Biochemist: A tryptophan on a beta strand marks the site we are considering on methionyl-tRNA synthetase. The target sequence is: MSHSEVYKWFELYFPQYAGDKVETWFQNGKNSIRIRQKNHQEFIFTFNNEGNWRFETVESFMNGLRGGKK

The binder is a nanobody, which starts as: EVQLLESGGGEVQPGGSLRLSCAASGFAVSDHIMSWYRQAPGKQREWVSTISTDGRTEYAESVKGRFTISRDNAKNTLYLQMSSLRAEDTAVYYCATNISTGGPGVRIGRMYWGQGTLVTVKP

Backbone model:
Amino acid sequence: MSHSEVYKWFELYFPQYAGDKVETWFQNGKNSIRIRQKNHQEFIFTFNNEGNWRFETVESFMNGLRGGKK
Amino acid sequence: EVQLLESGGGEVQPGGSLRLSCAASGFAVSDHIMSWYRQAPGKQREWVSTISTDGRTEYAESVKGRFTISRDNAKNTLYLQMSSLRAEDTAVYYCATNISTGGPGVRIGRMYWGQGTLVTVKP
């Protein structure tokens, strides 16, 4: 899935965080984007091919990397 | 508990129209994002249309102006009105919804799918 396609799904599921609230977004790995909001909050949105997704703060994402098996 | 059942598929001539229905149970269609997808033989499943909880609609470019997504909250049913049908619209059409769990800091969503209804547009 392209990162632009992942962003389209983010807009669809989280309209309250999208649109004019977004300063910029960029790639965060396979099927994953990082979204920076105008209020300086940052989130990670990851979408997989099975239709499951995860939306979280950058802090939560980083804690998962430190505590995860990978 | 969550169930989605599509109906209304069938054979149609090019340029014809069909209305697909998706009866939902275990949740209210007004409370969740509802989508239609389709899968042609030998191809990957592709997104067709979505209706948001506030009623905002989105469409794949290939169906804009020909398909209309809607819902009837009293019947707990999602619809896809298809018109100006073409051979490339031949596919199994799936109703889908997204249900999320989680709390502050992280949310996880899962897509639920119906069994599909076949639409065949004759050559």
């Amino acid at each position: 899935m392209s990162h632009s396609e992942v962003y389209k799904w983010f807009e669809l599921y989280f309209p309250q965080y999208a649109g004019d609230k977004v300063e910029t977004w960029f790639q965060n790995g396979k099927n994953s984007i990082r979204i920076r909001q105008k209020n300086h909050q940052e989130f990670i949105f990851t979408f997989n091919n099975e239709g499951n997704w995860r939306f979280e703060t950058v802090e939560s994402f980083m804690n998962g990397l430190r505590g995860g098996k990978k | 508990e969550v169930q989605l059942l599509e109906s209304g598929g069938g054979e149609v001539q090019p340029g014809g129209s069909l209305r697909l229905s998706c009866a939902a149970s275990g949740f209210a269609v007004s409370d969740h994002i509802m989508s239609w997808y389709r899968q042609a033989p030998g191809k990957q499943r592709e997104w067709v249309s979505t209706i948001s909880t506030d009623g905002r609609t989105e469409y794949a470019e290939s169906v804009k102006g020909r398909f209309t997504i809607s819902r009837d909250n009293a019947k707990n049913t999602l619809y896809l009105q298809m018109s100006s049908l073409r051979a490339e619209d031949t596919a199994v059409y799936y109703c889908a919804t997204n249900i999320s769990t989680g709390g502050p800091g992280v949310r996880i969503g899962r897509m639920y799918w119906g069994q599909g209804t076949l639409v065949t547009v004759k050559p």

Structural biologist: Nothing here is assayed; all structures and effects on binding are a model's predictions. Numbering runs sequentially along each chain, without an antibody scheme. Each candidate is compared with the reference, the best design so far.

Biochemist: Do the nanobody swaps I33->T in CDR1 and N98->G in CDR3 together improve complementarity?

Structural biologist: The starting design has no reliable docking, so neither old residue has identifiable partners. No, predicted binding is about unchanged. The candidate's placement is also uncertain, and the start remains the reference.

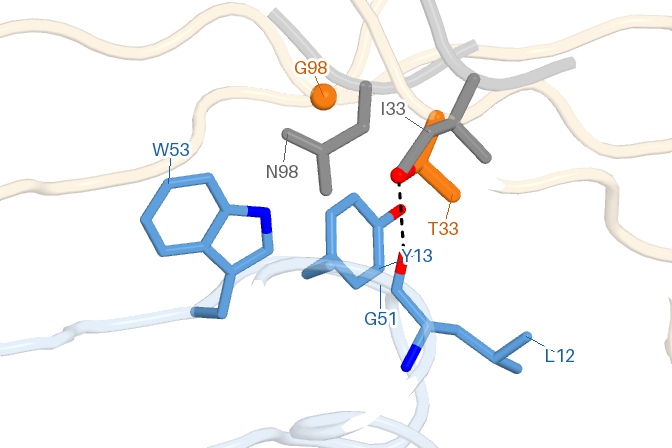
I33->T and N98->G, with old side chains gray, new ones orange, and target L12, Y13, G51 and W53 blue. Dashes in these pictures mark polar contacts in a single prediction; the text counts only contacts that most of the models share.

Biochemist: Does G109->T in CDR3 do anything to binding at all?

Structural biologist: The glycine's partners are unknown here. Yes, it weakens predicted binding. A branched side chain may restrict the backbone, but there is no dependable complex to check that against.

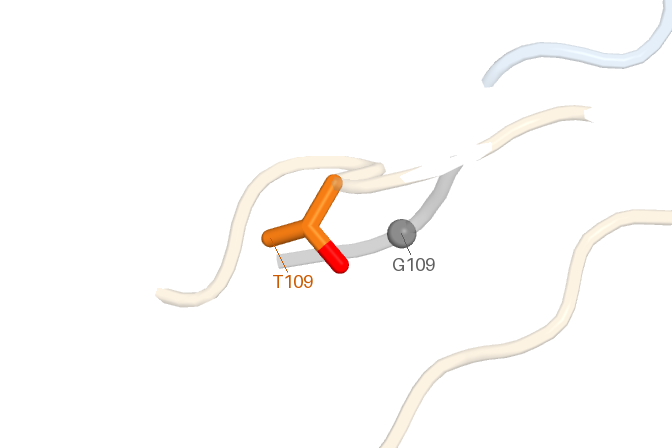
G109->T, with the old binder overlaid on the new pose and no target residue close enough to draw.

Biochemist: And G109->E at that same glycine: good idea or bad idea?

Structural biologist: Bad idea; computed binding drops. Glutamate adds bulk and charge, but with the docking unresolved I cannot say which matters.

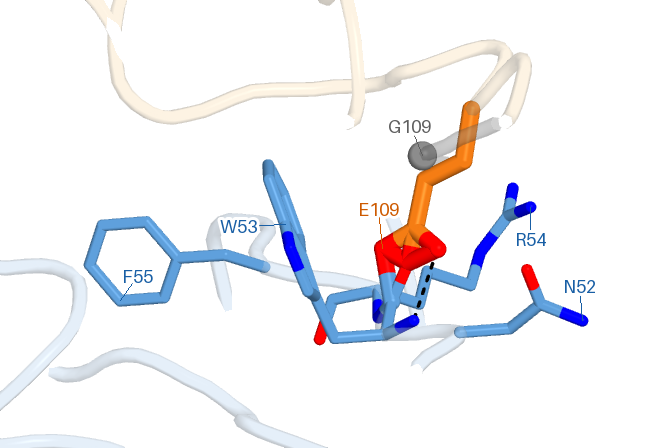
G109->E, with the old binder overlaid on the new pose, near target N52, W53, R54 and F55.

Biochemist: Is G109->A an upgrade or a downgrade?

Structural biologist: Neither; it is a sideways move in the predictions, again without a settled placement. The position seems to tolerate a methyl group better than larger side chains. Glycine stays.

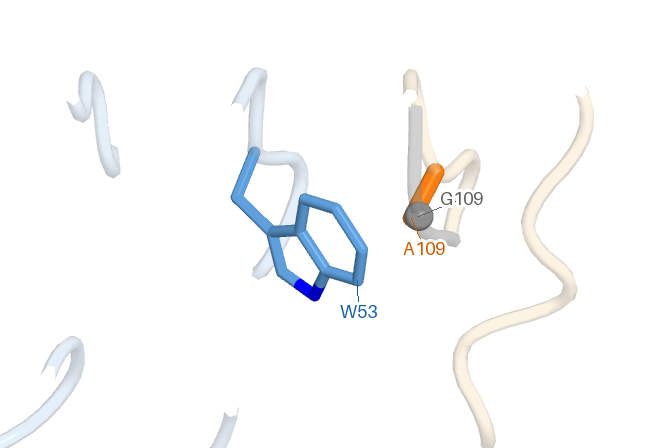
G109->A beside target W53.

Biochemist: Is R107->L, also in CDR3, a gain-of-affinity swap?

Structural biologist: The arginine has no contacts I can trust. Yes, predicted affinity improves, and a well-defined complex appears. L107 rests against target F14 and W53, while its backbone hydrogen-bonds to that of target F55. Leucine probably suits this aromatic patch better than charged arginine, helping CDR3 lie along the target's strand. This candidate becomes the reference.

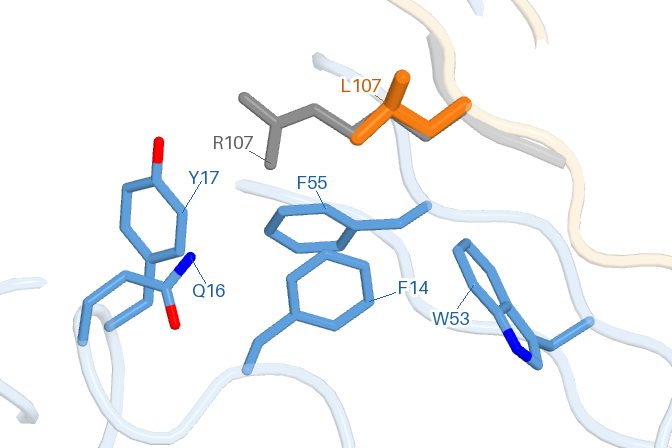
R107->L among target F14, Q16, Y17, W53 and F55.

Biochemist: True or false: M111->Y would boost affinity.

Structural biologist: M111 in CDR3 lies against target G51 and makes a backbone hydrogen bond to target N52. False; predicted affinity falls sharply, and the docking becomes uncertain again. A rigid ring may not fit where flexible methionine meets the start of the strand.

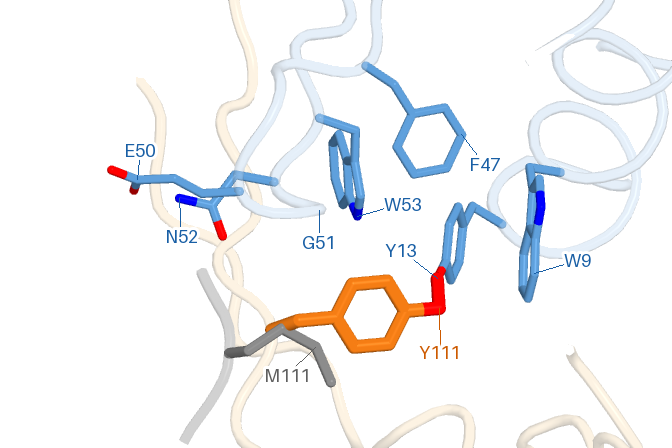
M111->Y with nearby target residues, including G51, N52 and W53.

Biochemist: Does V106->A improve the fit at the interface?

Structural biologist: V106 in CDR3 sits against target R54 and E56. No, modelled binding is about the same. Alanine only grazes those residues and target F55 and S60, and binder N98 loses its hydrogen bond to the target G51 backbone. Valine's packing seems dispensable, but the reference keeps it.

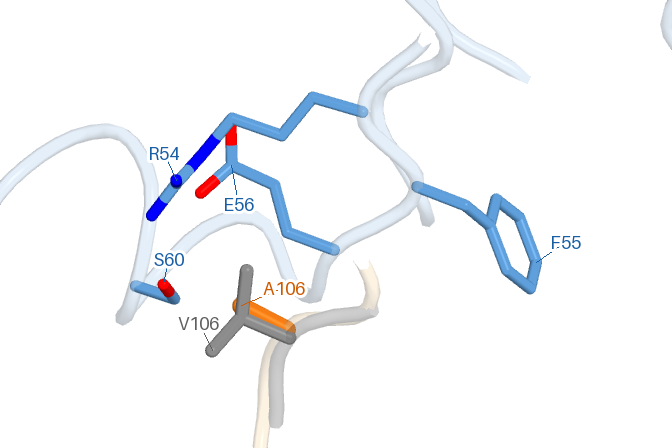
V106->A near target R54, F55, E56 and S60.

Biochemist: Does G109->Y have any effect on binding?

Structural biologist: In this reference, G109 forms a main-chain hydrogen bond with the backbone of target W53. Yes, it greatly weakens predicted binding, and the nanobody no longer docks convincingly. Taken with threonine, glutamate and alanine, this suggests that the close approach of the backbones leaves room for only a tiny residue.

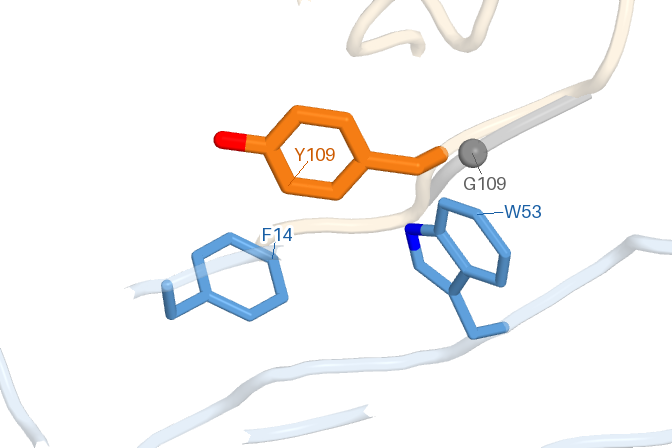
G109->Y near target F14 and W53.

Biochemist: T50->K together with S100->I: good idea or bad?

Structural biologist: T50 in CDR2 touches W9 and L12 on a target helix, and S100 in CDR3 touches target W53. Bad idea; predicted binding drops. K50 finds no lasting partner, while I100 still meets W53. Binder R110 and W113 gain contacts with target N52 and W9, respectively, and the target G51 backbone bonds to binder M111 instead of N98. Lysine may be unwelcome beside a hydrophobic helix face, but the swaps cannot be judged separately. Neither is kept.

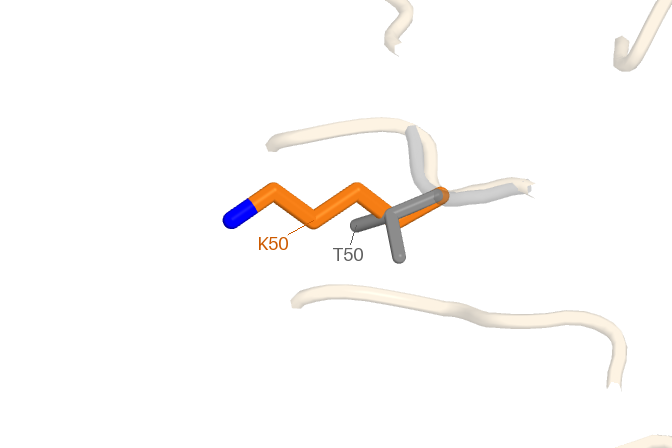
T50->K, with the old binder overlaid on the new pose and no target residue near enough to draw.

Biochemist: For binding, is I33->N an upgrade or a downgrade?

Structural biologist: I33 leans on target Y13. Neither; the model makes it a sideways move. Asparagine holds no consistent contact, the nanobody shifts, and the target G51 backbone again trades binder N98 for M111. Isoleucine's contact appears nonessential, or the shift compensates. The reference stands.

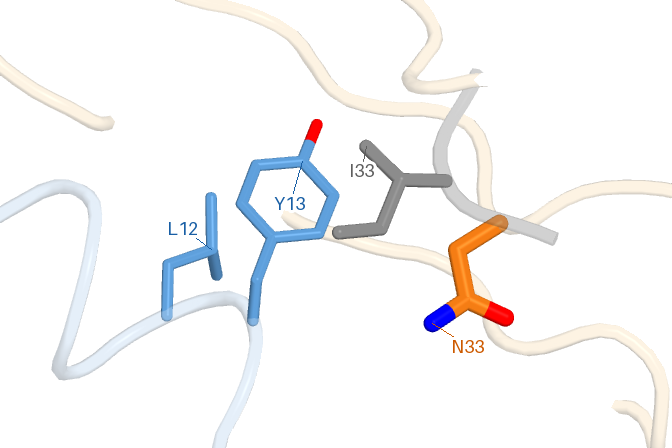
I33->N beside target L12 and Y13.

Biochemist: Do S52->N and R56->V, both in CDR2, bring a gain in affinity?

Structural biologist: Binder S52 touches target L12, while R56 only brushes target E11 and L12. Yes, predicted affinity improves greatly. The binder's new N52 keeps the L12 contact and adds a hydrogen bond to its backbone, and V56 settles against the same leucine. Pairing a polar group with the backbone and a hydrophobic one with the side chain plausibly explains the gain, though neither swap is isolated. Both enter the reference.

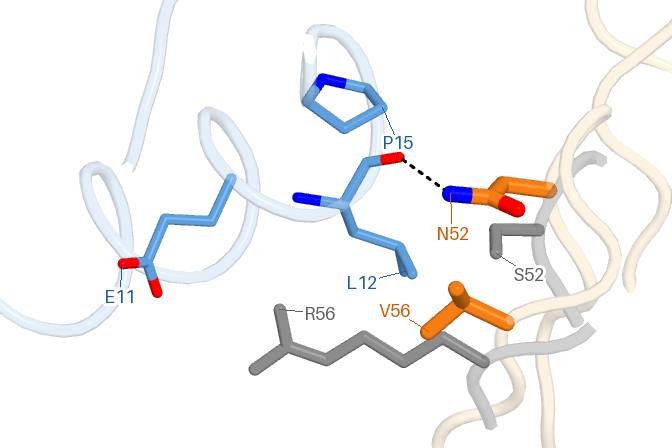
S52->N and R56->V near target E11, L12 and P15.

Biochemist: True or false: S100->D would raise affinity.

Structural biologist: S100 still lies against target W53. False; computed affinity goes down. Aspartate keeps that contact, and binder N98 gains a hydrogen bond to target Y13. The likely cost is partly burying a negative charge against the tryptophan ring.

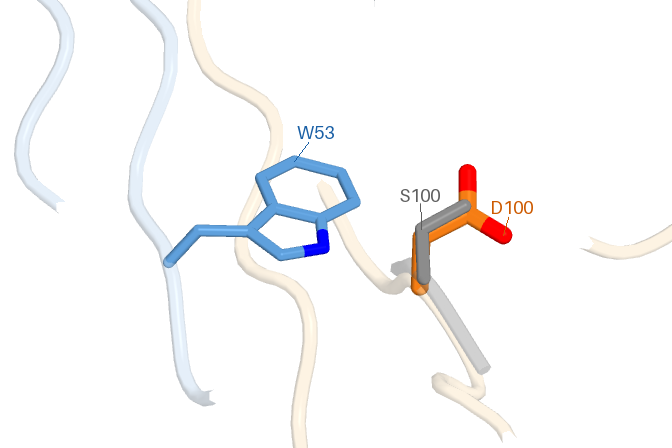
S100->D beside target W53.

Biochemist: Does S100->V improve complementarity where that serine meets target W53?

Structural biologist: Yes, predicted binding improves. Valine also contacts W53, and its compact, nonpolar side chain probably suits the ring better than a hydroxyl does. The gain comes even though binder N98 loses its packing with target Y13, and L107 with target F14. V100 joins the reference.

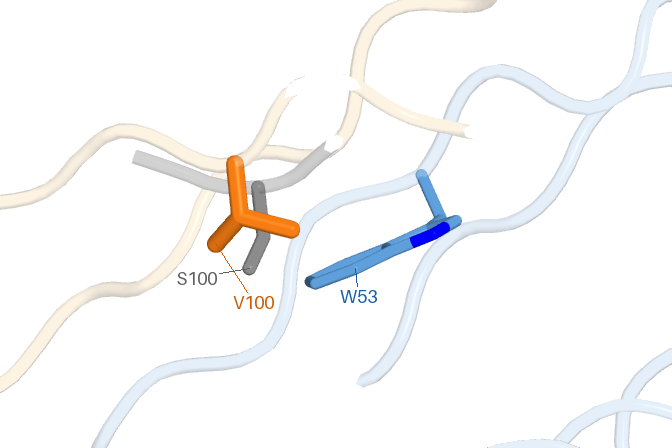
S100->V beside target W53.

Biochemist: Does I108->T do anything to binding?

Structural biologist: I108 in CDR3 rests on target R54. Yes, it weakens predicted binding severely. Threonine only skims target W53 and R54, although binder L107 regains target F14. Arginine has a hydrocarbon stretch below its charged tip, which isoleucine likely covers better than a shorter, polar residue can.

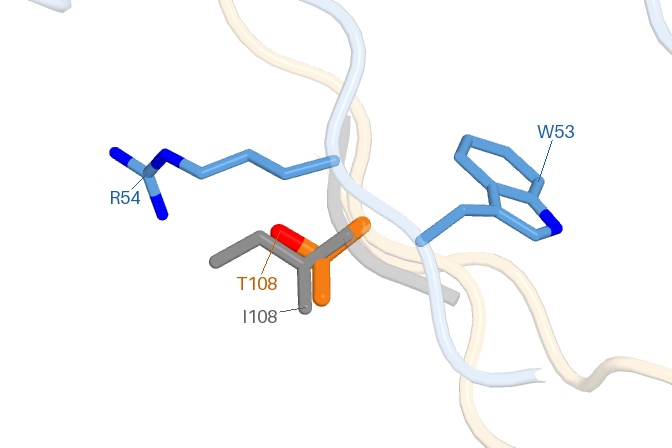
I108->T near target W53 and R54.

Biochemist: What about V100->F: good idea or bad idea?

Structural biologist: V100 sits against target W53. Bad idea; modelled binding drops steeply. Phenylalanine still touches W53, binder N98 gains a hydrogen bond to target Y13, and L107 recovers target F14, so the contacts alone do not explain the loss. The ring may simply be too large for the space.

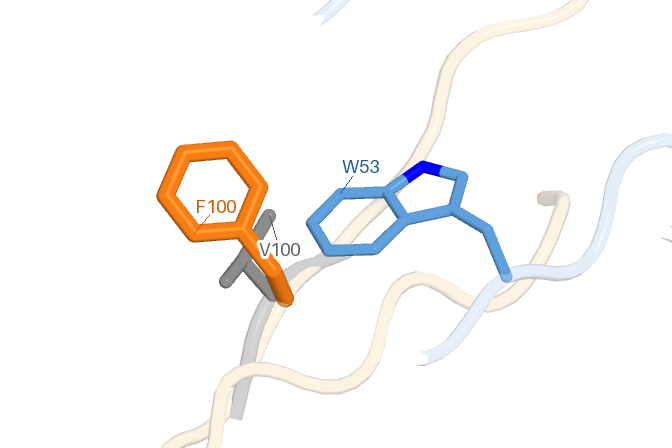
V100->F beside target W53.

Biochemist: Is T50->W an upgrade or a downgrade?

Structural biologist: In this reference, T50 contacts target L12. A large predicted downgrade. Tryptophan reaches L12 too, but binder N52 and V56 both lose hold of it, including the hydrogen bond. Binder N98 gains packing and a hydrogen bond with target Y13, and L107 touches target F14, without making up the loss. The bulky ring probably crowds its CDR2 neighbours off the helix. T50 stays.

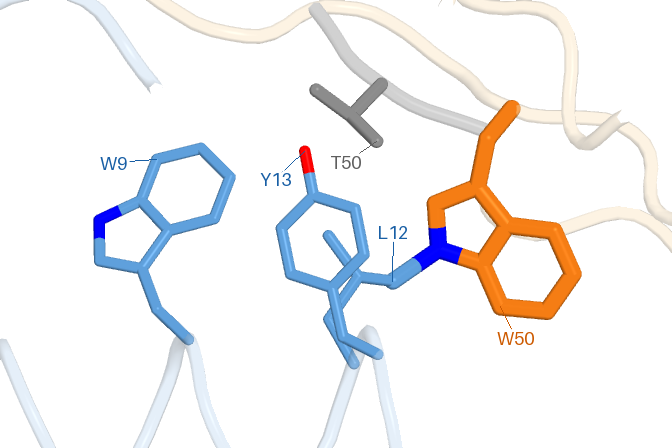
T50->W near target W9, L12 and Y13.

Biochemist: Which candidate comes out best overall?

Structural biologist: The one carrying S52->N, R56->V, S100->V and R107->L, which is predicted to bind far better than the start, with a confidently modelled interface. Its sequence is: EVQLLESGGGEVQPGGSLRLSCAASGFAVSDHIMSWYRQAPGKQREWVSTINTDGVTEYAESVKGRFTISRDNAKNTLYLQMSSLRAEDTAVYYCATNIVTGGPGVLIGRMYWGQGTLVTVKP

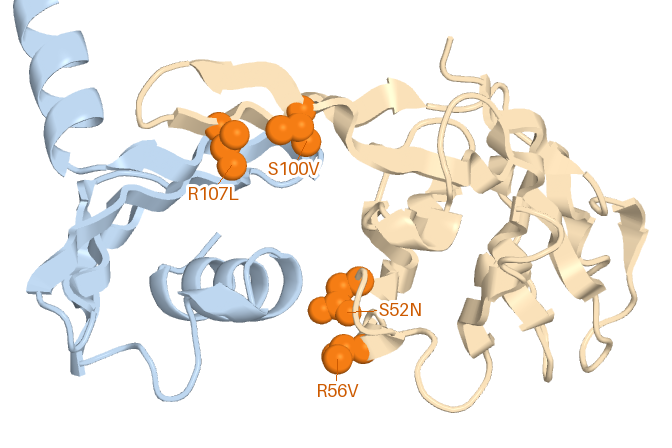
The whole final complex, with the target pale blue, the binder pale orange and side chains that differ from the start as orange spheres.

Biochemist: So what does this target want from a binder?

Structural biologist: The predictions favor engaging both its strand and its helix. Along the strand, binder G105, L107 and G109 pair backbone to backbone with target T57, F55 and W53. Aliphatic side chains complete the fit: leucine at 107 and compact valine at 100 against target W53, isoleucine at 108 against target R54, and flexible methionine at 111 against target G51. Binder N98 adds hydrogen bonds to target W53 and the G51 backbone.

On the helix, target L12 is the focus, surrounded by binder T50, N52, V56 and E58. The favored arrangement is a small residue at 50, a hydrogen-bonding amide at 52 and a small hydrophobe at 56, the latter two supported only as a pair. Framework W47 meets target W9, and binder I33 meets target Y13.

Binder positions 33 and 106 look tolerant of the swaps tried. The predictions argue against anything larger than alanine at 109, arginine at 107, a short polar residue at 108, a negative charge at 100, and bulky aromatics at 50, 100 or 111.